Design review of a minibinder against RsfB

The target was RsfB, the anti-sigma-F factor antagonist of Mycobacterium tuberculosis.

Target sequence: MSAPDSITVTVADHNGVAVLSIGGEIDLITAAALEEAIGEVVADNPTALVIDLSAVEFLGSVGLKILAATSEKIGQSVKFGVVARGSVTRRPIHLMGLDKTFRLFSTLHDALTGVRGGRIDR

Starting binder, 87 residues: SNKRKRAEDEDGDEGLTEEDKAQDIFLTLLAGAVQQLYLKLVAQGPKHAKKIKLAMQVLALIKVALKTGDDEDYEKVMKKLKELQNN

Predicted structure:
């Protein structure tokens, strides 16, 4: 069996929030699968999207670009958050300044609270 | 001197020098470039077997260096990258 050439993708609904949970390595080999999964979820017009990277073992530069592009594409019409912790995912997001582009959370619980919480209902 | 003042996963860059941050940014971008080279060589067929192996080794070392943050692991990347560039 060669090195893993795929990511795991799970989509769940958490009270109107689409949660896309990713496992494995996000790189040039797996980028298309990630883009497809995001595109399918966004096409369903969710109220909010959370991409949970808690099971990601490597986040390559192409993955960082996909996250940034997702934030840009959905704009202000869909609340967007990313769950990332540790040196594999959170650090590269922080070092590339992407936490200024989209909201970054340490846990799924915090992300679900943050994308549904107080800033929406005015 | 103070170990684990903060959990490693709270801010991702806590305790890093500017050189350490620059190294991590460089390694992140280098991994992408080397993987792109790897995929191009594989598409051209097995005639590039040595260079393909070197690219795989650089990628593996980069992933280790990003996880550990150790200067020794960074230097291993740079040494293997030189071998890749020379072949």
């Amino acid at each position: 069996m060669s090195a893993p050439d795929s990511i795991t993708v799970t989509v769940a609904d958490h009270n109107g929030v689409a949660v896309l949970s990713i496992g494995g390595e996000i790189d040039l080999i797996t980028a298309a699968a990630l883009e497809e999964a995001i595109g399918e979820v966004v096409a369903d017009n969710p109220t909010a999207l959370v991409i949970d990277l808690s099971a990601v073992e490597f986040l390559g530069s192409v993955g960082l670009k996909i996250l940034a592009a997702t934030s840009e594409k959905i704009g202000q019409s869909v609340k967007f958050g990313v769950v990332a912790r540790g040196s594999v995912t959170r650090r590269p997001i922080h070092l590339m300044g992407l936490d200024k582009t989209f909201r970054l959370f340490s846990t799924l619980h915090d992300a679900l609270t943050g994308v549904r919480g107080g800033r929406i209902d005015r | 001197s103070n170990k684990r003042k903060r959990a490693e996963d709270e801010d991702g860059d806590e305790g890093l020098t500017e050189e350490d941050k620059a190294q991590d940014i460089f390694l992140t971008l280098l991994a992408g470039a080397v993987q792109q080279l790897y995929l191009k060589l594989v598409a051209q067929g097995p005639k590039h077997a040595k260079k393909i192996k070197l690219a795989m080794q650089v990628l593996a070392l980069i992933k280790v260096a990003l996880k550990t943050g150790d200067d020794e692991d960074y230097e291993k990347v740079m040494k293997k990258l030189k071998e890749l560039q020379n072949n």

The site on RsfB combined hydrophobic residues (Leu28, Phe58, Leu95, Met96) with acidic ones (Glu25, Asp27) and basic ones (Arg90, Arg91). The starting binder met it with its second and third helices and the loop preceding them. Every structure and every effect on binding described here was computed, not measured. Each design was made by editing the parent sequence, meaning the best binder so far.

The first design combined Asp9Tyr, Gln36Leu and Lys67Tyr. The lysine had rested against target Val88, while the other residues only grazed RsfB. Together, these changes greatly decreased predicted affinity. No reliable pose emerged, so the contacts offered no explanation.

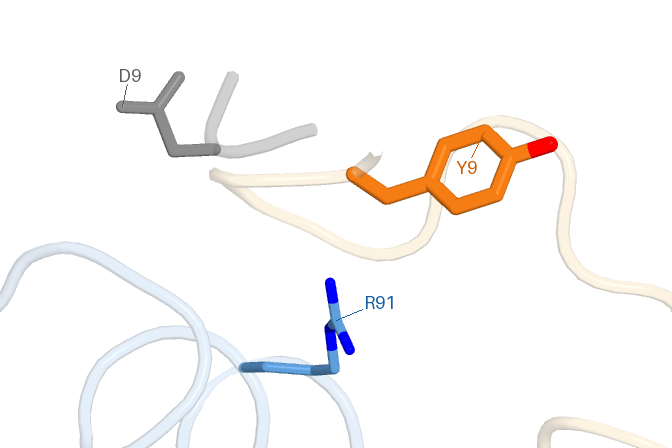
Asp9Tyr near target Arg91, with the old binder overlaid on the new pose, the old side chain in gray, the new one in orange and the target in blue. Dashes in these pictures mark polar contacts in a single prediction; only those that persist from model to model count as bonds in the text.

The next design carried Gly12Asp, Gln35Glu, Gln36Asn and Leu66Met. Binder Gly12 had hydrogen-bonded through its backbone to target Arg91, and binder Gln35 to target Asp27 and the Leu28 backbone. With these edits in place, predicted binding fell. The pose moved: the glutamate bonded to the backbone of target Ser61 and Val62, the asparagine reached Lys65, and some packing on target Leu95 and Met96 was lost. Repulsion between the glutamate and target Asp27 may have contributed.

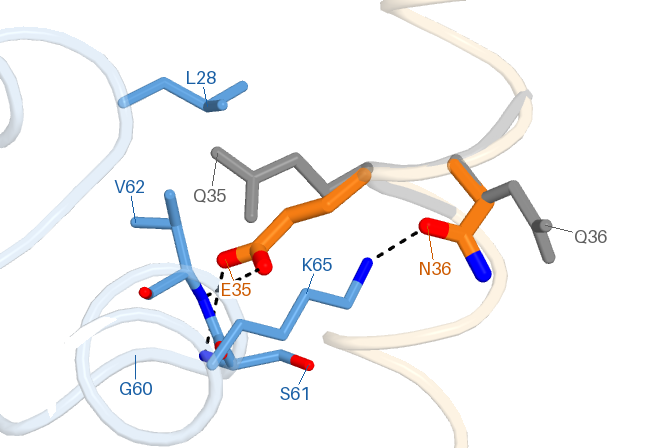
Gln35Glu and Gln36Asn with target Leu28, Ser61, Val62 and Lys65, the old binder overlaid.

Asp11Glu and Asp13Phe replaced loop residues that had only brushed target Arg90, Arg91, His94 and Leu95. They left the binder's modelled hold about as it was. The phenylalanine lay against target Arg91 and His94 without evident net benefit, and the edits were not kept.

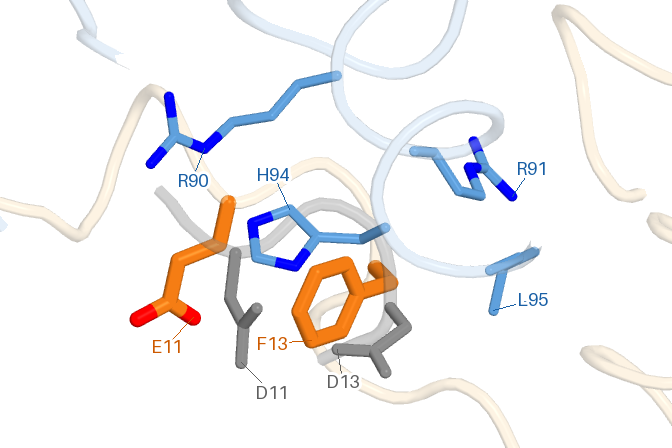
Asp13Phe and Asp11Glu with target Arg90, Arg91, His94 and Leu95.

Asp9Tyr, Ile25Trp and Gln36Ile altered two marginal contacts and an isoleucine seated on target Leu95 and Met96. The changes sharply decreased predicted affinity, leaving no dependable pose. Tryptophan may have been too bulky there, although Asp9Tyr was also shared with the first design.

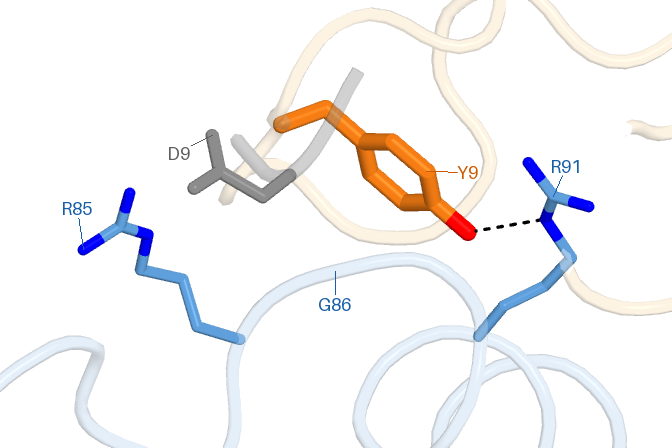
Asp9Tyr with target Arg85, Gly86 and Arg91.

Asp11Trp, Lys21Trp, Lys63Asn and Lys67Ala came together. The lysines had touched target Leu95, Phe58 and Val88 respectively, and binder Lys63 had formed a salt bridge with target Glu25. With these edits in place, computed binding fell steeply, and the binder could not be placed with confidence. Losing the salt bridge was one plausible cause.

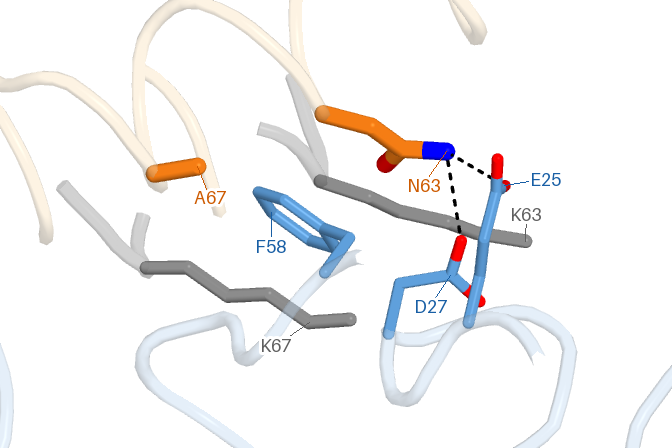
Lys63Asn and Lys67Ala with target Glu25, Asp27 and Phe58, the old binder overlaid.

Asp9Glu was paired with Ala31Phe. The aspartate had skimmed target Gly86 and Arg90, and the alanine, on the second helix, had scarcely reached target Phe58. The pair left the predicted hold far tighter and gave the new parent sequence. The glutamate made no lasting contact, whereas the phenylalanine packed against target Phe58, suggesting that aromatic packing supplied the gain. Binder Lys67 no longer rested on target Val88.

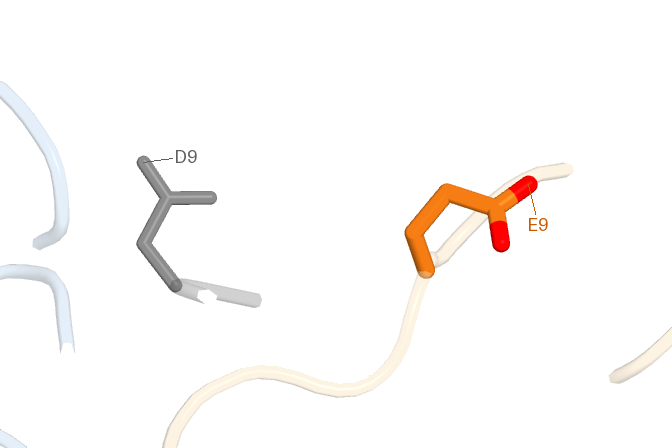
Asp9Glu with the old binder overlaid and no target residue near enough to draw.

Gly12Asp, Leu29Ile and Gln35Glu changed residues that had engaged target Arg91, Met96 and the Asp27–Leu28 loop respectively. These changes decreased predicted affinity. The pose shifted, though the isoleucine still met target Met96. The glutamate sat close to target Asp27, probably turning a hydrogen bond into repulsion.

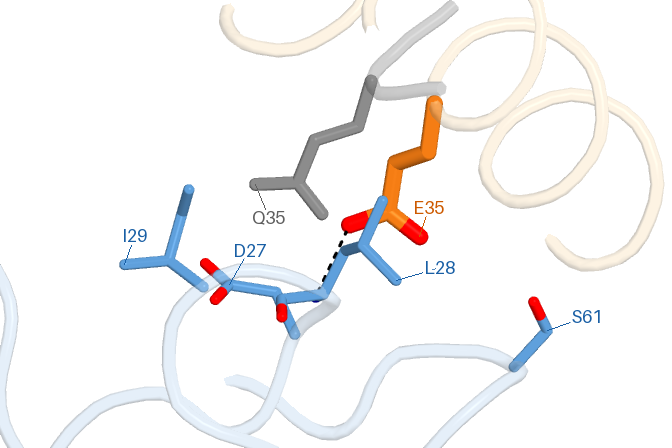
Gln35Glu with target Asp27, Leu28, Ile29 and Ser61.

Lys21Val and Phe31Gln replaced side chains lying against target Leu95 and Phe58. With both in place, modelled binding fell sharply. In a shifted pose, the valine hardly reached RsfB, and the glutamine left target Phe58 to hydrogen-bond with Ser61. Polar contacts apparently could not replace the ring, though the valine may have shared responsibility.

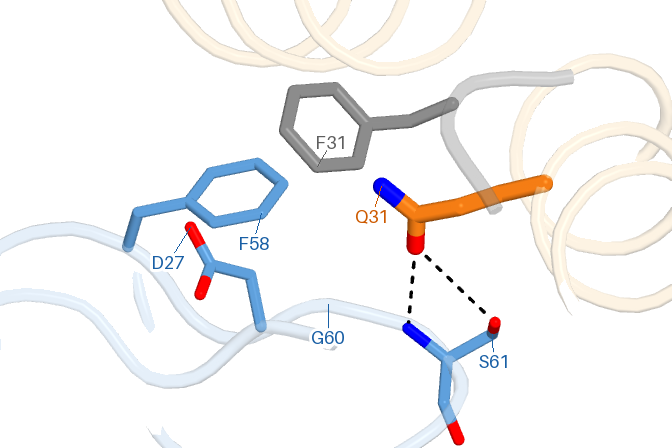
Phe31Gln with target Asp27, Phe58, Gly60 and Ser61.

Asp13Thr and Ala33Asp followed. In this parent sequence the aspartate had hydrogen-bonded to target His94, while the alanine had no stable contact. The edits left the predicted hold looser. The threonine lay against target Arg91 and Leu95, and the new aspartate stayed off the interface. The cost may have come from the lost bond or from aspartate's poor fit in helices.

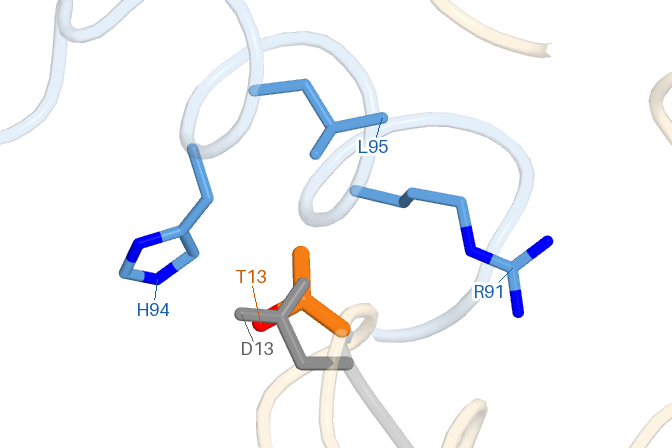
Asp13Thr with target Arg91, His94 and Leu95.

Phe26Tyr and Gln36Glu changed a residue away from the interface and one that grazed target Leu28. They did not appreciably alter predicted affinity and were not kept. Neither new side chain gained a contact, which probably explained the tolerance.

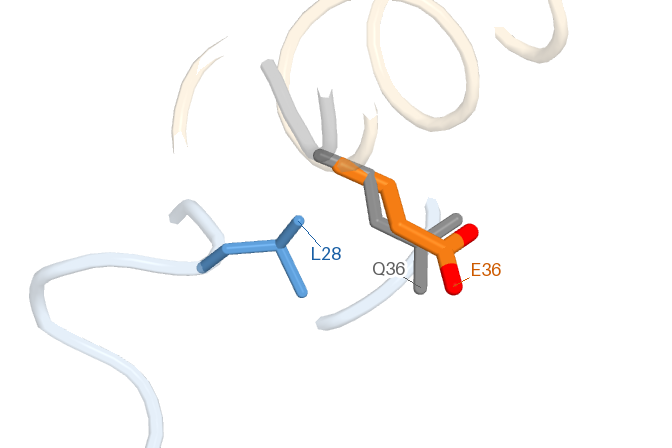
Gln36Glu with target Leu28.

Glu9Asp, Asp11Glu, Asp24Thr and Gln85Glu replaced residues that had at most brushed target Arg90, Arg91 or Leu95. With these in place, predicted binding stayed about level, and the parent sequence was retained. Binder Asp9 formed a salt bridge with target Arg90, and the threonine met target Arg91 and Leu95. Such a bridge may be worth little if exposed to water.

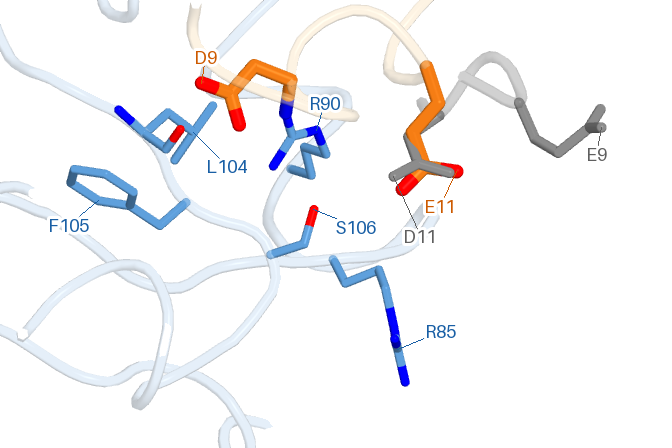
Asp11Glu and Glu9Asp with target Arg85, Arg90 and Ser106.

Gly12Trp and Gln35Asp revisited the residues bonded to target Arg91 and Asp27. They left the computed hold far looser. The pose moved, with the tryptophan lying across target Arg91, His94 and Leu95. The aspartate kept contact with target Leu28 but not Asp27, probably because it lacked glutamine's hydrogen-bond donor. Replacing glycine may also have strained the loop.

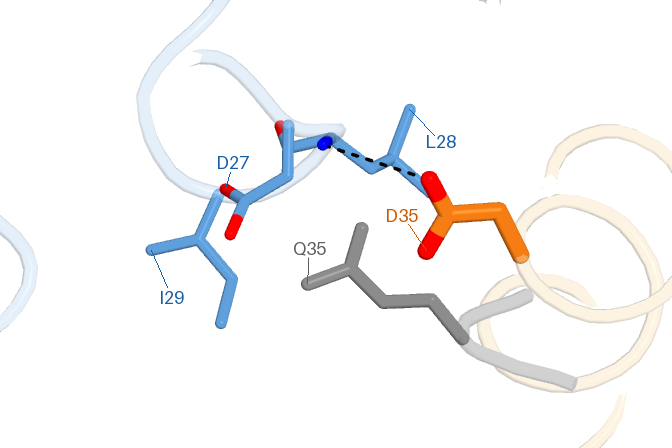
Gln35Asp with target Asp27, Leu28 and Ile29.

Another design combined Leu16Gln, Ile25Val, Gly32Met and Gln35Lys. The leucine had leaned on target Arg91 and the isoleucine on Leu95 and Met96; the glycine had grazed target Leu28 and Ser61, and the glutamine had bonded to Asp27. The changes greatly decreased predicted affinity. Without a credible pose, the loss could not be traced to any one edit.

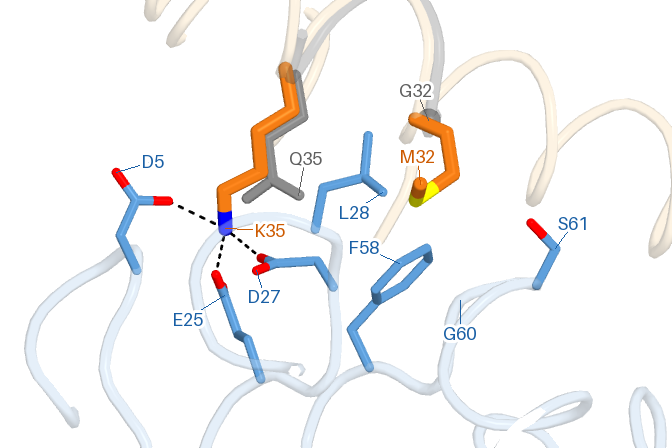
Gln35Lys and Gly32Met with target Asp27, Leu28, Phe58 and Ser61, the old binder overlaid.

Asp13Asn, Phe31Trp and Gly32Leu altered the partners of target His94 and Phe58, along with the glycine near target Ser61. With these in place, predicted binding fell steeply, and no trustworthy pose was found. Enlarging two neighbouring residues may have crowded the interface.

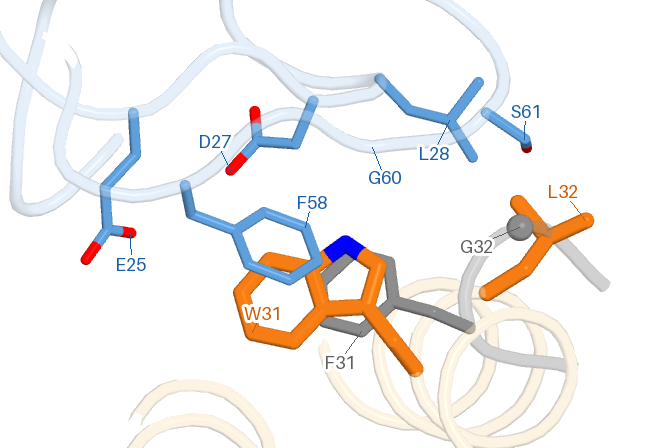
Phe31Trp and Gly32Leu with target Asp27, Leu28, Phe58 and Ser61.

Arg6His and Thr28Ile were tried alongside Asp13Thr and Ala33Asp. Binder Thr28 had touched target Ser61 and Met96, and binder Asp13 had bonded to target His94; the others had no regular contact. The edits left the modelled hold slightly tighter, and all entered the parent sequence. The isoleucine packed against target Ser61 and Pro92, and the new threonine against Leu95. Since Asp13Thr and Ala33Asp had been unfavorable as a pair, the other edits evidently compensated, more likely through the isoleucine's hydrophobic packing, as the histidine made no steady contact.

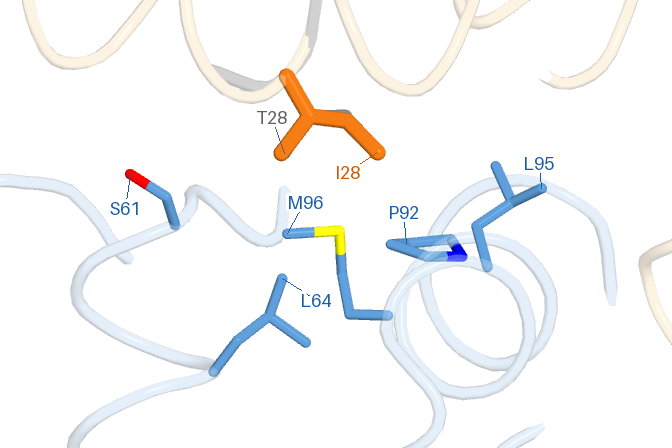
Thr28Ile with target Ser61, Leu64, Pro92, Leu95 and Met96.

Gly32Glu, Gln36Glu and Gln85Glu replaced the glycine near target Leu28 and Ser61 and two glutamines with little or no contact. These changes increased predicted affinity and were kept. Binder Glu32 lay against target Leu28, hydrogen-bonded to Ser61 and the Val62 backbone, and formed a salt bridge with Lys65. It was the likeliest source of the gain, since the other two edits added no contacts of their own and had appeared in neutral designs. The methionine and leucine tried here could not have offered those polar interactions.

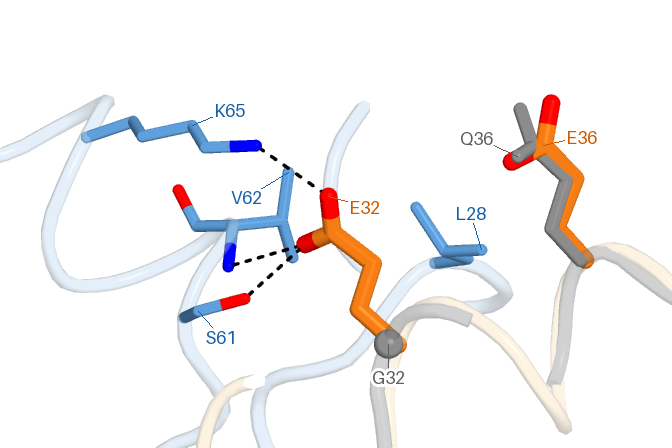
Gly32Glu and Gln36Glu with target Leu28, Ser61, Val62 and Lys65.

That design was the best overall, with a confidently modelled interface and far better predicted binding than the start. It carried Arg6His, Asp9Glu, Asp13Thr, Thr28Ile, Ala31Phe, Gly32Glu, Ala33Asp, Gln36Glu and Gln85Glu.

Final binder: SNKRKHAEEEDGTEGLTEEDKAQDIFLILLFEDVQELYLKLVAQGPKHAKKIKLAMQVLALIKVALKTGDDEDYEKVMKKLKELENN

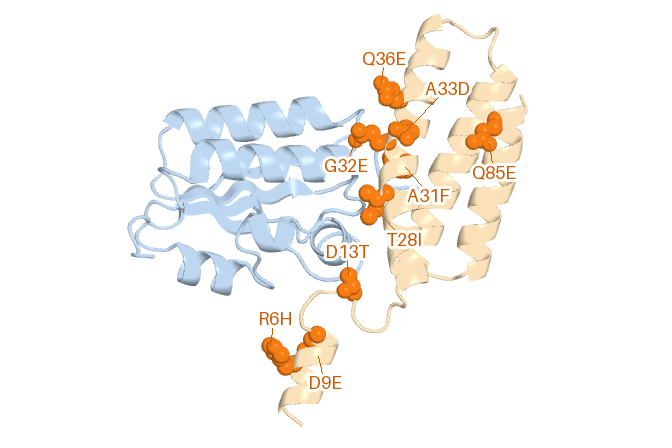
The final complex, with RsfB in pale blue, the binder in pale orange and side chains that differ from the start as orange spheres.

The predictions favored an interface carried by the binder's second helix: phenylalanine at 31 against target Phe58, glutamate at 32 facing target Ser61, Val62 and Lys65, and glutamine at 35 bonded to target Asp27 and Leu28. Around these, they favored aliphatic side chains at binder positions 25, 28 and 39, meeting target Met96, Pro92 and Leu28 respectively. The best design also retained binder Lys63 for its salt bridge to target Glu25, and binder Gly12 for its backbone bond to target Arg91.

The predictions disfavored designs with a charge at binder position 35, glutamine or tryptophan at 31, a large hydrophobic residue at 32, tyrosine at 9, or replacements for Gly12 or Ile25. Extra contacts from the binder's loop brought no consistent benefit. Because every design changed several residues at once, each of these single-position preferences remained an inference.